Changing a nanobody's interface with NusB

The target is the transcription antitermination protein NusB from Piscirickettsiaceae.

Target sequence: MKVNPNLSHRTLARQLAIQSLYQHEIAGTPWIELERQAMERPEFDKIDQNLYRNAVRYITAHRDELDAFYKPYLDRAFSLIDPIERSILRLGTWELTQTPEVPYRTVIDEAVELAKDFGAEESYKYINAVLDKVAEQVRQAEKAASNH

Starting nanobody (VHH), numbered sequentially along the chain: QVQLQESGGGLVQAGGSLRLSCAASGRTFSIIAYGWFRQAPGKEREFVATIFWKSGFTYYTDSVKGRFTISRDNAKNTVYLQMNSLKPDDTAVYYCAARVSSRGGDSEEELMDYWGQGTQVTVSS

Every structure and every effect on binding described here is a computed prediction, not a measurement.

Round 1. The change is Phe57Ser, in the binder's CDR2 loop, where the phenylalanine rests against target Gln19, Tyr22 and Phe118. The variant's affinity is estimated to be far lower than that of the starting design, which remains the reference, meaning the best design so far. The variant cannot be placed reliably on the target. Serine is probably too small and polar to cover this largely aromatic patch.

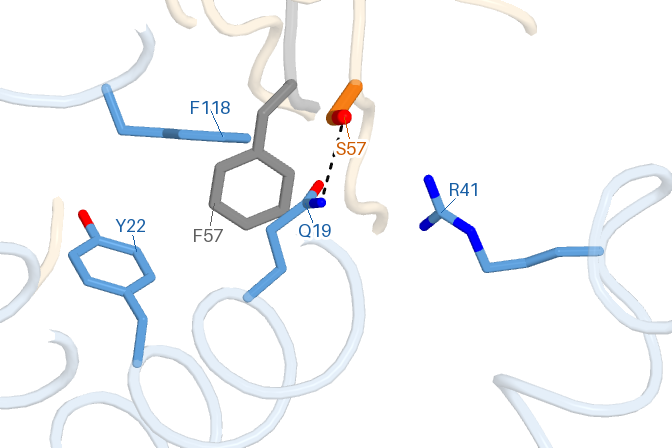
Phe57Ser near target Gln19, Tyr22 and Phe118, with the old side chain gray, the new one orange and target residues blue. Each close-up shows one of several predicted models, with close polar atoms joined by dashes; the text goes by what most predictions agree on, which may be fewer bonds.

Round 2. Ser102Gln lengthens a CDR3 residue that only grazes target Arg76, Leu80 and Asp82. Where this change is made, predicted affinity slips, so serine stays. The new binding position is uncertain, and the old contacts do little to explain the loss, though a longer side chain may be hard to accommodate.

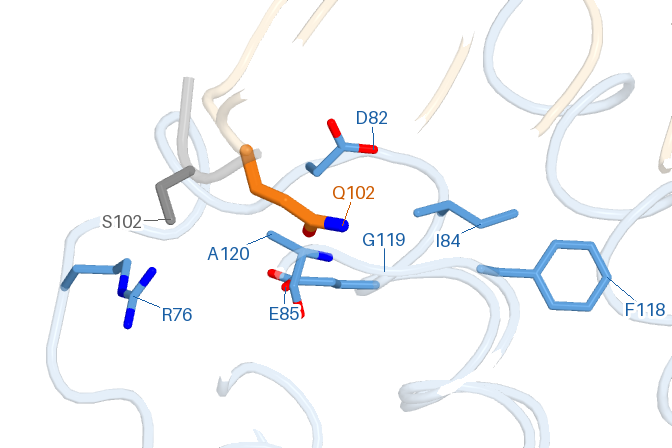
Ser102Gln near target Arg76, Asp82 and Glu85.

Round 3. Glu108Ile replaces a CDR3 glutamate that hydrogen-bonds to target Tyr22 and lies against both that ring and Ile26. The variant shows much poorer predicted binding and is dropped. No dependable complex emerges. Isoleucine could offer nonpolar contact, but its side chain cannot accept a hydrogen bond from the tyrosine hydroxyl, which may be the cost.

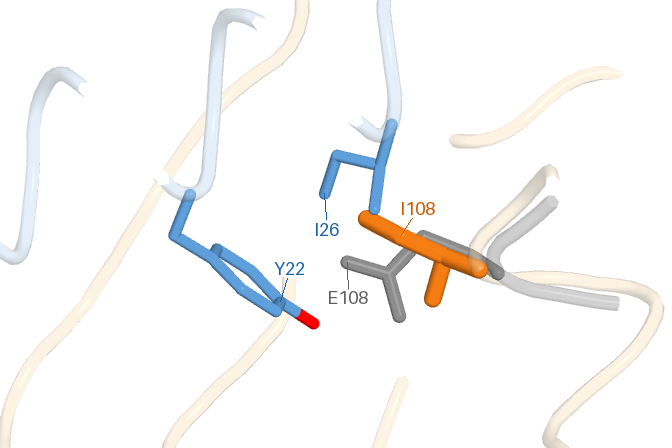
Glu108Ile beside target Tyr22 and Ile26.

Round 4. Ser101Arg/Ser102Pro/Arg103Trp/Gly104Ser rewrites a CDR3 stretch that skims the target around Ser79 to Asp82. With these changes introduced, computed affinity falls steeply, and the reference stands. The new contacts cannot be assigned. Adding proline and removing glycine both restrict the backbone, so the loop may lose its fit, but no single change can be blamed.

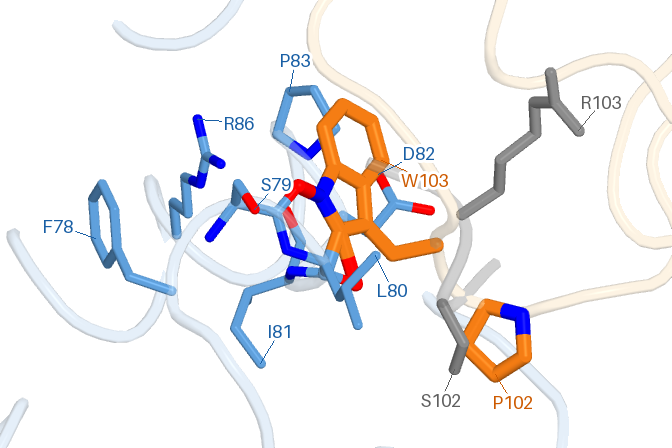
Arg103Trp and Ser102Pro beside the target stretch from Phe78 to Pro83.

Round 5. Tyr59Ser/Arg99Lys/Ser101Asp/Ser102Thr spans CDR2 and CDR3. Binder Tyr59 leans on target Gln23, binder Arg99 hydrogen-bonds to target Tyr22 and forms a salt bridge with Asp82, and both serines lie near that aspartate. The variant is predicted to behave as a severely compromised binder and is discarded. Its placement is unresolved. Possible causes include the lost ring, lysine's more limited hydrogen bonding and a new negative charge near target Asp82 and Glu85.

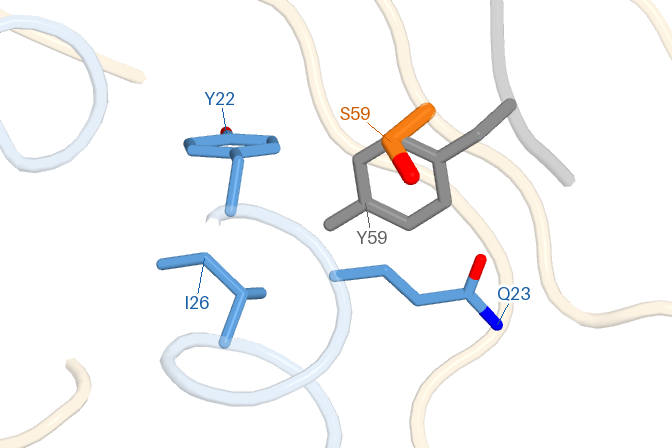
Tyr59Ser near target Tyr22, Gln23 and Ile26.

Round 6. Ser55Met/Arg99Leu/Ser102Ile makes three polar positions hydrophobic. Ser55 in CDR2 sits against target Phe118, while binder Arg99 bonds to target Tyr22 and Asp82, and binder Ser102 makes only light contact. Affinity is estimated to be far below that of the reference, which is kept. No trustworthy arrangement is found. Leucine cannot preserve the salt bridge, a plausible cause, although added bulk at 55 or 102 could also contribute.

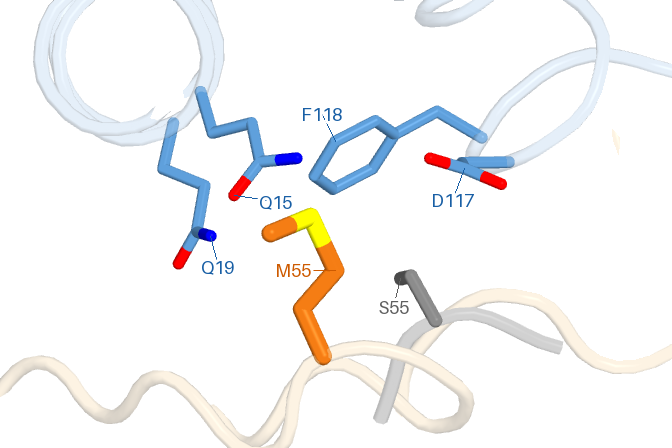
Ser55Met near target Gln19, Asp117 and Phe118.

Round 7. Phe57Trp enlarges the CDR2 ring that meets target Gln19, Tyr22 and Phe118. Where this change is made, modelled affinity climbs, and the variant becomes the reference. Tryptophan keeps the same packing partners and adds a hydrogen bond to target Gln19. Its indole offers a broad aromatic face together with an NH donor, which likely suits a patch where rings sit beside an amide.

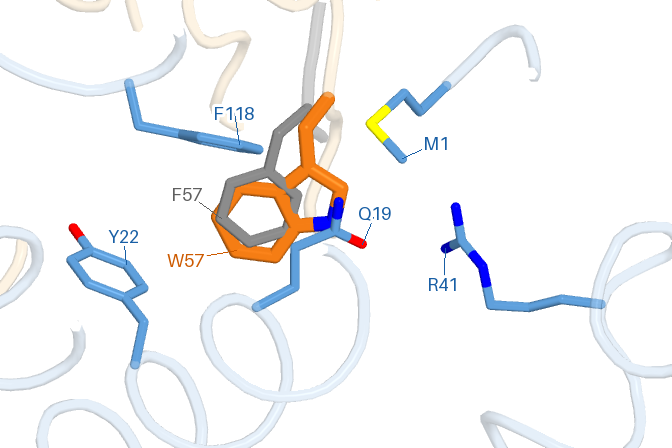
Phe57Trp among target Gln19, Tyr22 and Phe118.

Round 8. Lys54Arg/Arg103Lys/Asp106Ser exchanges basic residues and removes an acid. Lys54 in CDR2 hydrogen-bonds to the backbone of target Lys116 and pairs with Glu121, while Arg103 and Asp106 in CDR3 brush target Leu80 and Ile26, respectively. The variant shows better predicted binding, and all three changes are carried forward. Arg54 itself makes only faint contact here, but the backbone of binder Lys103 now hydrogen-bonds to target Asp82, binder Ser102 to target Glu85, and the backbone of binder Gly104 to that of target Leu80. Binder Ile32 gains contact with target Gly119, while binder Ser101 loses its hold on target Glu85 and Ala120. A better seated CDR3 may explain the gain, though the responsible change is not isolated.

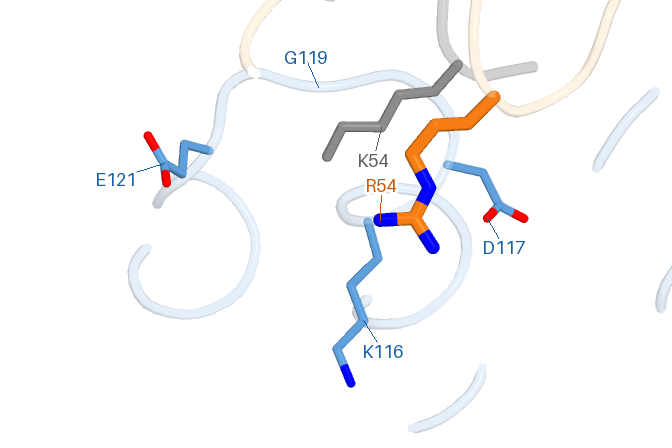
Lys54Arg near target Lys116, Asp117 and Glu121.

Round 9. Trp57Glu puts a carboxylate in place of the indole that bonds to target Gln19 and covers Tyr22 and Phe118. With it introduced, expected affinity falls sharply, so tryptophan stays. The variant has no well-defined position on the target. Together with the serine result, this suggests that position 57 needs a large ring, and that hydrogen-bonding ability alone is insufficient.

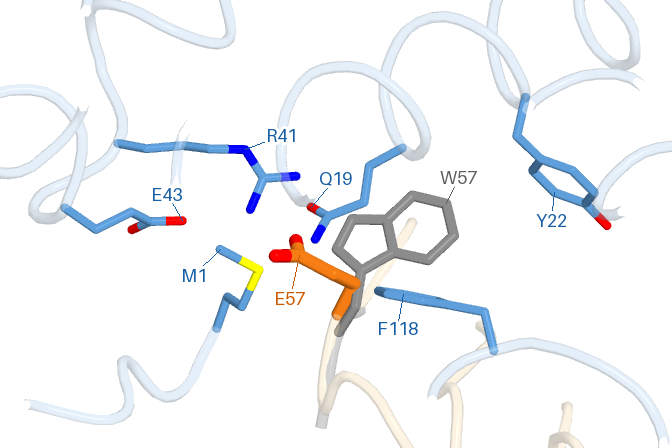
Trp57Glu, overlaid on the reference pose, near target Gln19, Tyr22 and Phe118.

Round 10. Arg99Phe replaces the CDR3 arginine that forms a salt bridge with target Asp82. The variant is predicted to behave as a much weaker binder and is set aside. Its contacts are too uncertain to read. Because this change comes alone, it points directly to the value of Arg99, probably because a neutral ring cannot partner the aspartate as guanidinium does.

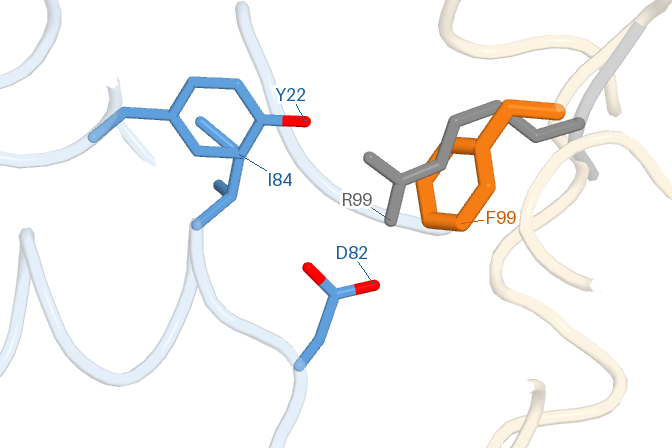
Arg99Phe, overlaid on the reference pose, near target Tyr22, Asp82 and Ile84.

Round 11. Ser55Ala removes the hydroxyl from the CDR2 residue lying against target Phe118. The variant's affinity is estimated to be higher than that of the reference, which it replaces. Ala55 nestles against target Asp117 as well as Phe118, and its backbone hydrogen-bonds to that of Asp117, while the hydrogen bonds from binder residues 102 to 104 disappear. A methyl group may fit beside the ring without the cost of burying a hydroxyl.

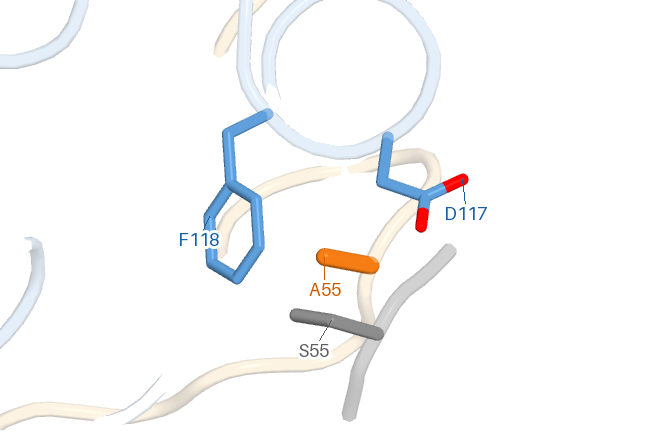
Ser55Ala beside target Asp117 and Phe118.

Round 12. Gly104His adds a side chain where CDR3 passes lightly over target Ser79 and Leu80. Where this change is made, predicted affinity drops a long way, and glycine is retained. The histidine does lie against target Ser79 and hydrogen-bond to its backbone, so the contacts do not explain the loss. The loop may need a backbone shape that glycine adopts more easily.

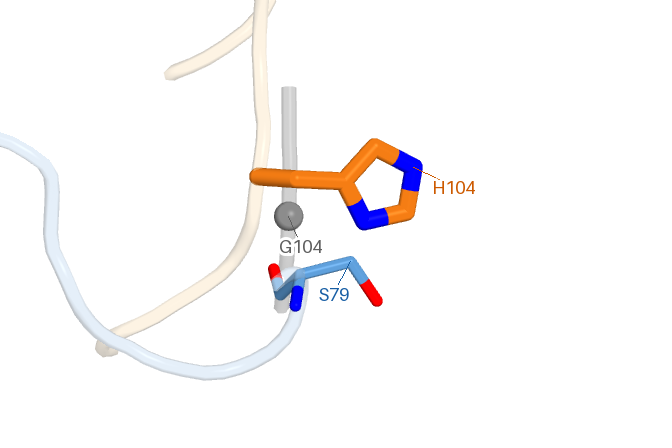
Gly104His beside target Ser79.

Round 13. Gly56Leu/Trp57Tyr/Gly104Leu alters two glycines and the ring facing target Gln19, Tyr22 and Phe118. Binder Gly56 has no lasting target contact, and Gly104 grazes target Ser79 and Leu80. The variant shows far poorer computed binding and is not kept. No reliable docking results. The leucines may distort their loops, so this round cannot tell us whether tyrosine alone would serve at 57.

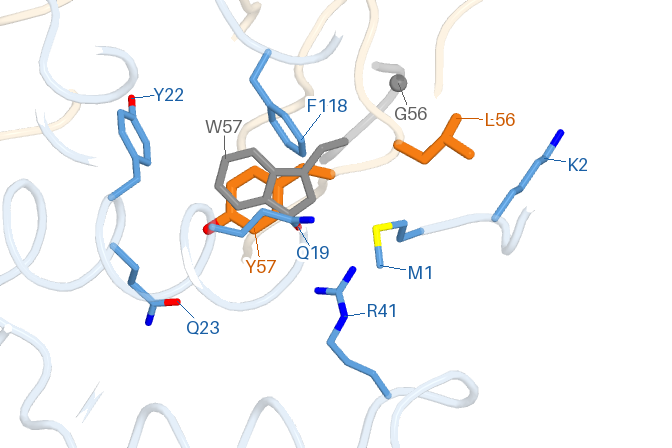
Trp57Tyr and Gly56Leu near target Gln19, Tyr22 and Phe118.

Round 14. Phe29Tyr adds a hydroxyl to a CDR1 ring that just reaches target Glu121. With it introduced, predicted affinity holds about steady, and the reference keeps phenylalanine. Tyr29 remains just as peripheral. Binder residues 102 to 104 regain their hydrogen bonds, while those from binder Ala55 to target Asp117 and from binder Arg99 to target Tyr22 are lost. These shifts may offset one another.

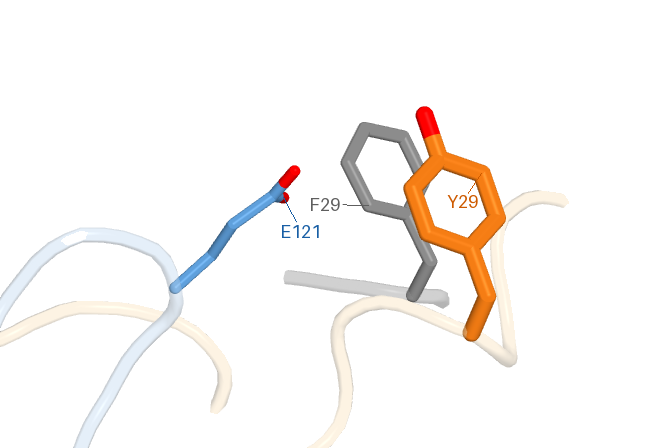
Phe29Tyr near target Glu121.

Round 15. Phe52Asn/Gly104Ala/Gly105Phe/Leu111Phe involves both hydrophobic contacts and loop glycines. Phe52 in CDR2 presses on target Tyr22, Ile84 and Phe118; in CDR3, Leu111 meets target Pro83 and both glycines skim target Ser79. The variant is modelled as a badly compromised binder and is rejected. It finds no convincing placement. Removing a ring from a hydrophobic cluster is a likely cost, but the CDR3 changes could matter as much.

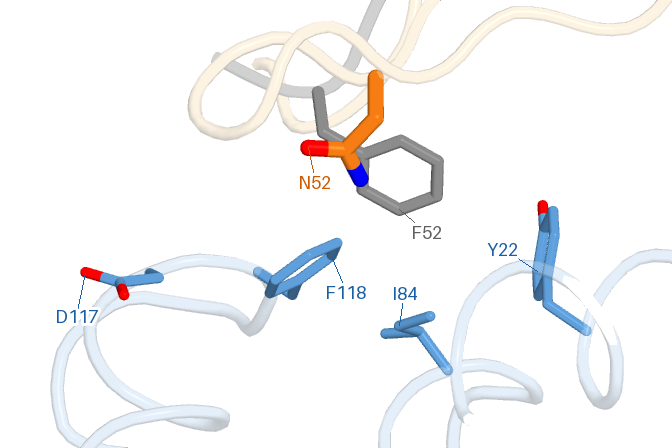
Phe52Asn among target Tyr22, Ile84 and Phe118.

Round 16. Arg54Phe/Arg99Asn/Lys103Arg/Ser106Asn revisits CDR2 and CDR3. In the current reference, Arg54 hydrogen-bonds to the backbones of target Lys116 and Gly119, rests on Asp117 and pairs with Glu121. Binder Arg99 engages target Tyr22 and Asp82, while Lys103 and Ser106 touch the target only lightly. Affinity is estimated to be far lower than that of the reference, which stays. The complex is too uncertain to interpret, but losing the arginines that face target acids plausibly accounts for much of the decline.

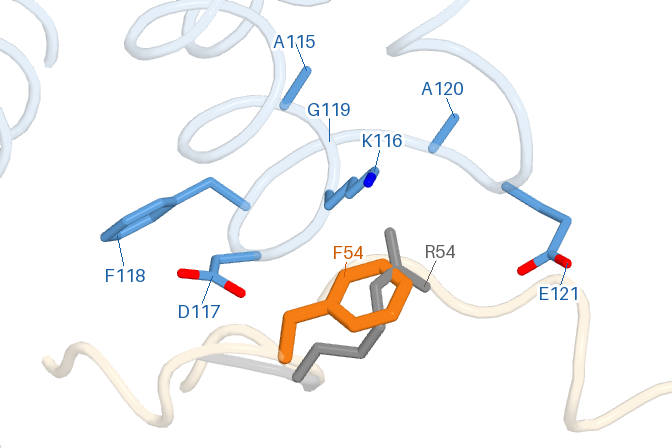
Arg54Phe, overlaid on the reference pose, near target Lys116, Asp117, Gly119 and Glu121.

Round 17. Ile31Thr/Ala33Ser/Ser101Thr/Ser107Thr affects the margins of the interface. Ile31 and Ala33 in CDR1 and Ser101 in CDR3 have no consistent target contact, and binder Ser107 brushes target Ile26. Where these changes are made, predicted affinity climbs, and the variant becomes the reference. Thr101 lightly touches target Asp82 and Ala120, and the other three gain no contacts. Hydrogen bonds from binder residues 102 to 104 return, while binder Arg54 and Ala55 loosen their hold on target Asp117. The changes may act through loop shape, but the same bonds returned in round 14 without a gain, so contacts alone do not explain this result.

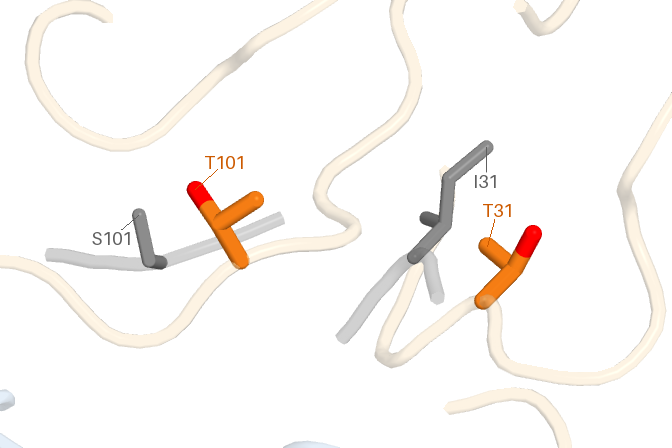
Ser101Thr and Ile31Thr, with no target residue near enough to be drawn.

The best design overall is the round 17 variant, which is predicted to bind far better than the starting nanobody. It carries Ile31Thr/Ala33Ser/Lys54Arg/Ser55Ala/Phe57Trp/Ser101Thr/Arg103Lys/Asp106Ser/Ser107Thr.

Final sequence: QVQLQESGGGLVQAGGSLRLSCAASGRTFSTISYGWFRQAPGKEREFVATIFWRAGWTYYTDSVKGRFTISRDNAKNTVYLQMNSLKPDDTAVYYCAARVTSKGGSTEEELMDYWGQGTQVTVSS

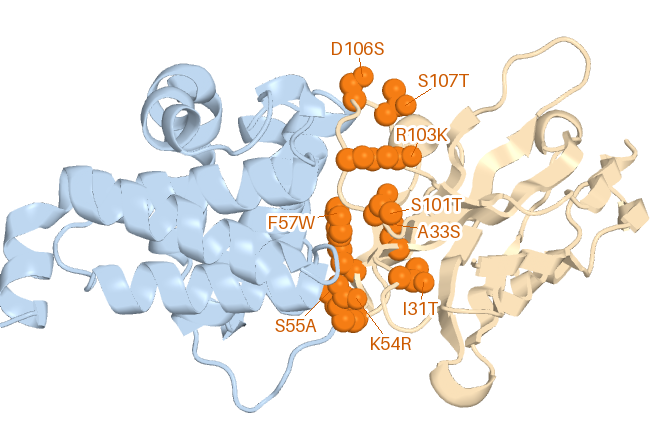
The whole final complex, with the target pale blue, the binder pale orange and side chains that differ from the start as orange spheres.

The predictions favor a binder that covers target Tyr22 and Phe118 with aromatic side chains from CDR2. Binder Phe52 also reaches target Ile84, and tryptophan is the best residue tried at 57, probably because it adds a hydrogen bond to target Gln19. Nearby, small nonpolar alanine is preferred to serine at 55, and binder Arg54 bonds to the target backbone at Lys116 and Gly119. Binder Ile32, Tyr59 and Leu111 extend the packing over target Gly119 and Ala120, Gln23, and Pro83, respectively, although none was tested alone.

In CDR3, the predictions favor specific polar partners: arginine at 99 for target Asp82 and Tyr22, and glutamate at 108 for that same tyrosine. They also favor keeping serine at 102 and glycine at 104, where the loop runs along target Leu80 to Glu85. The changes to avoid are small or acidic residues at 57, hydrophobic replacements at 99 or 108, and extra bulk at 102 or 104, even where a larger side chain appears to add contact.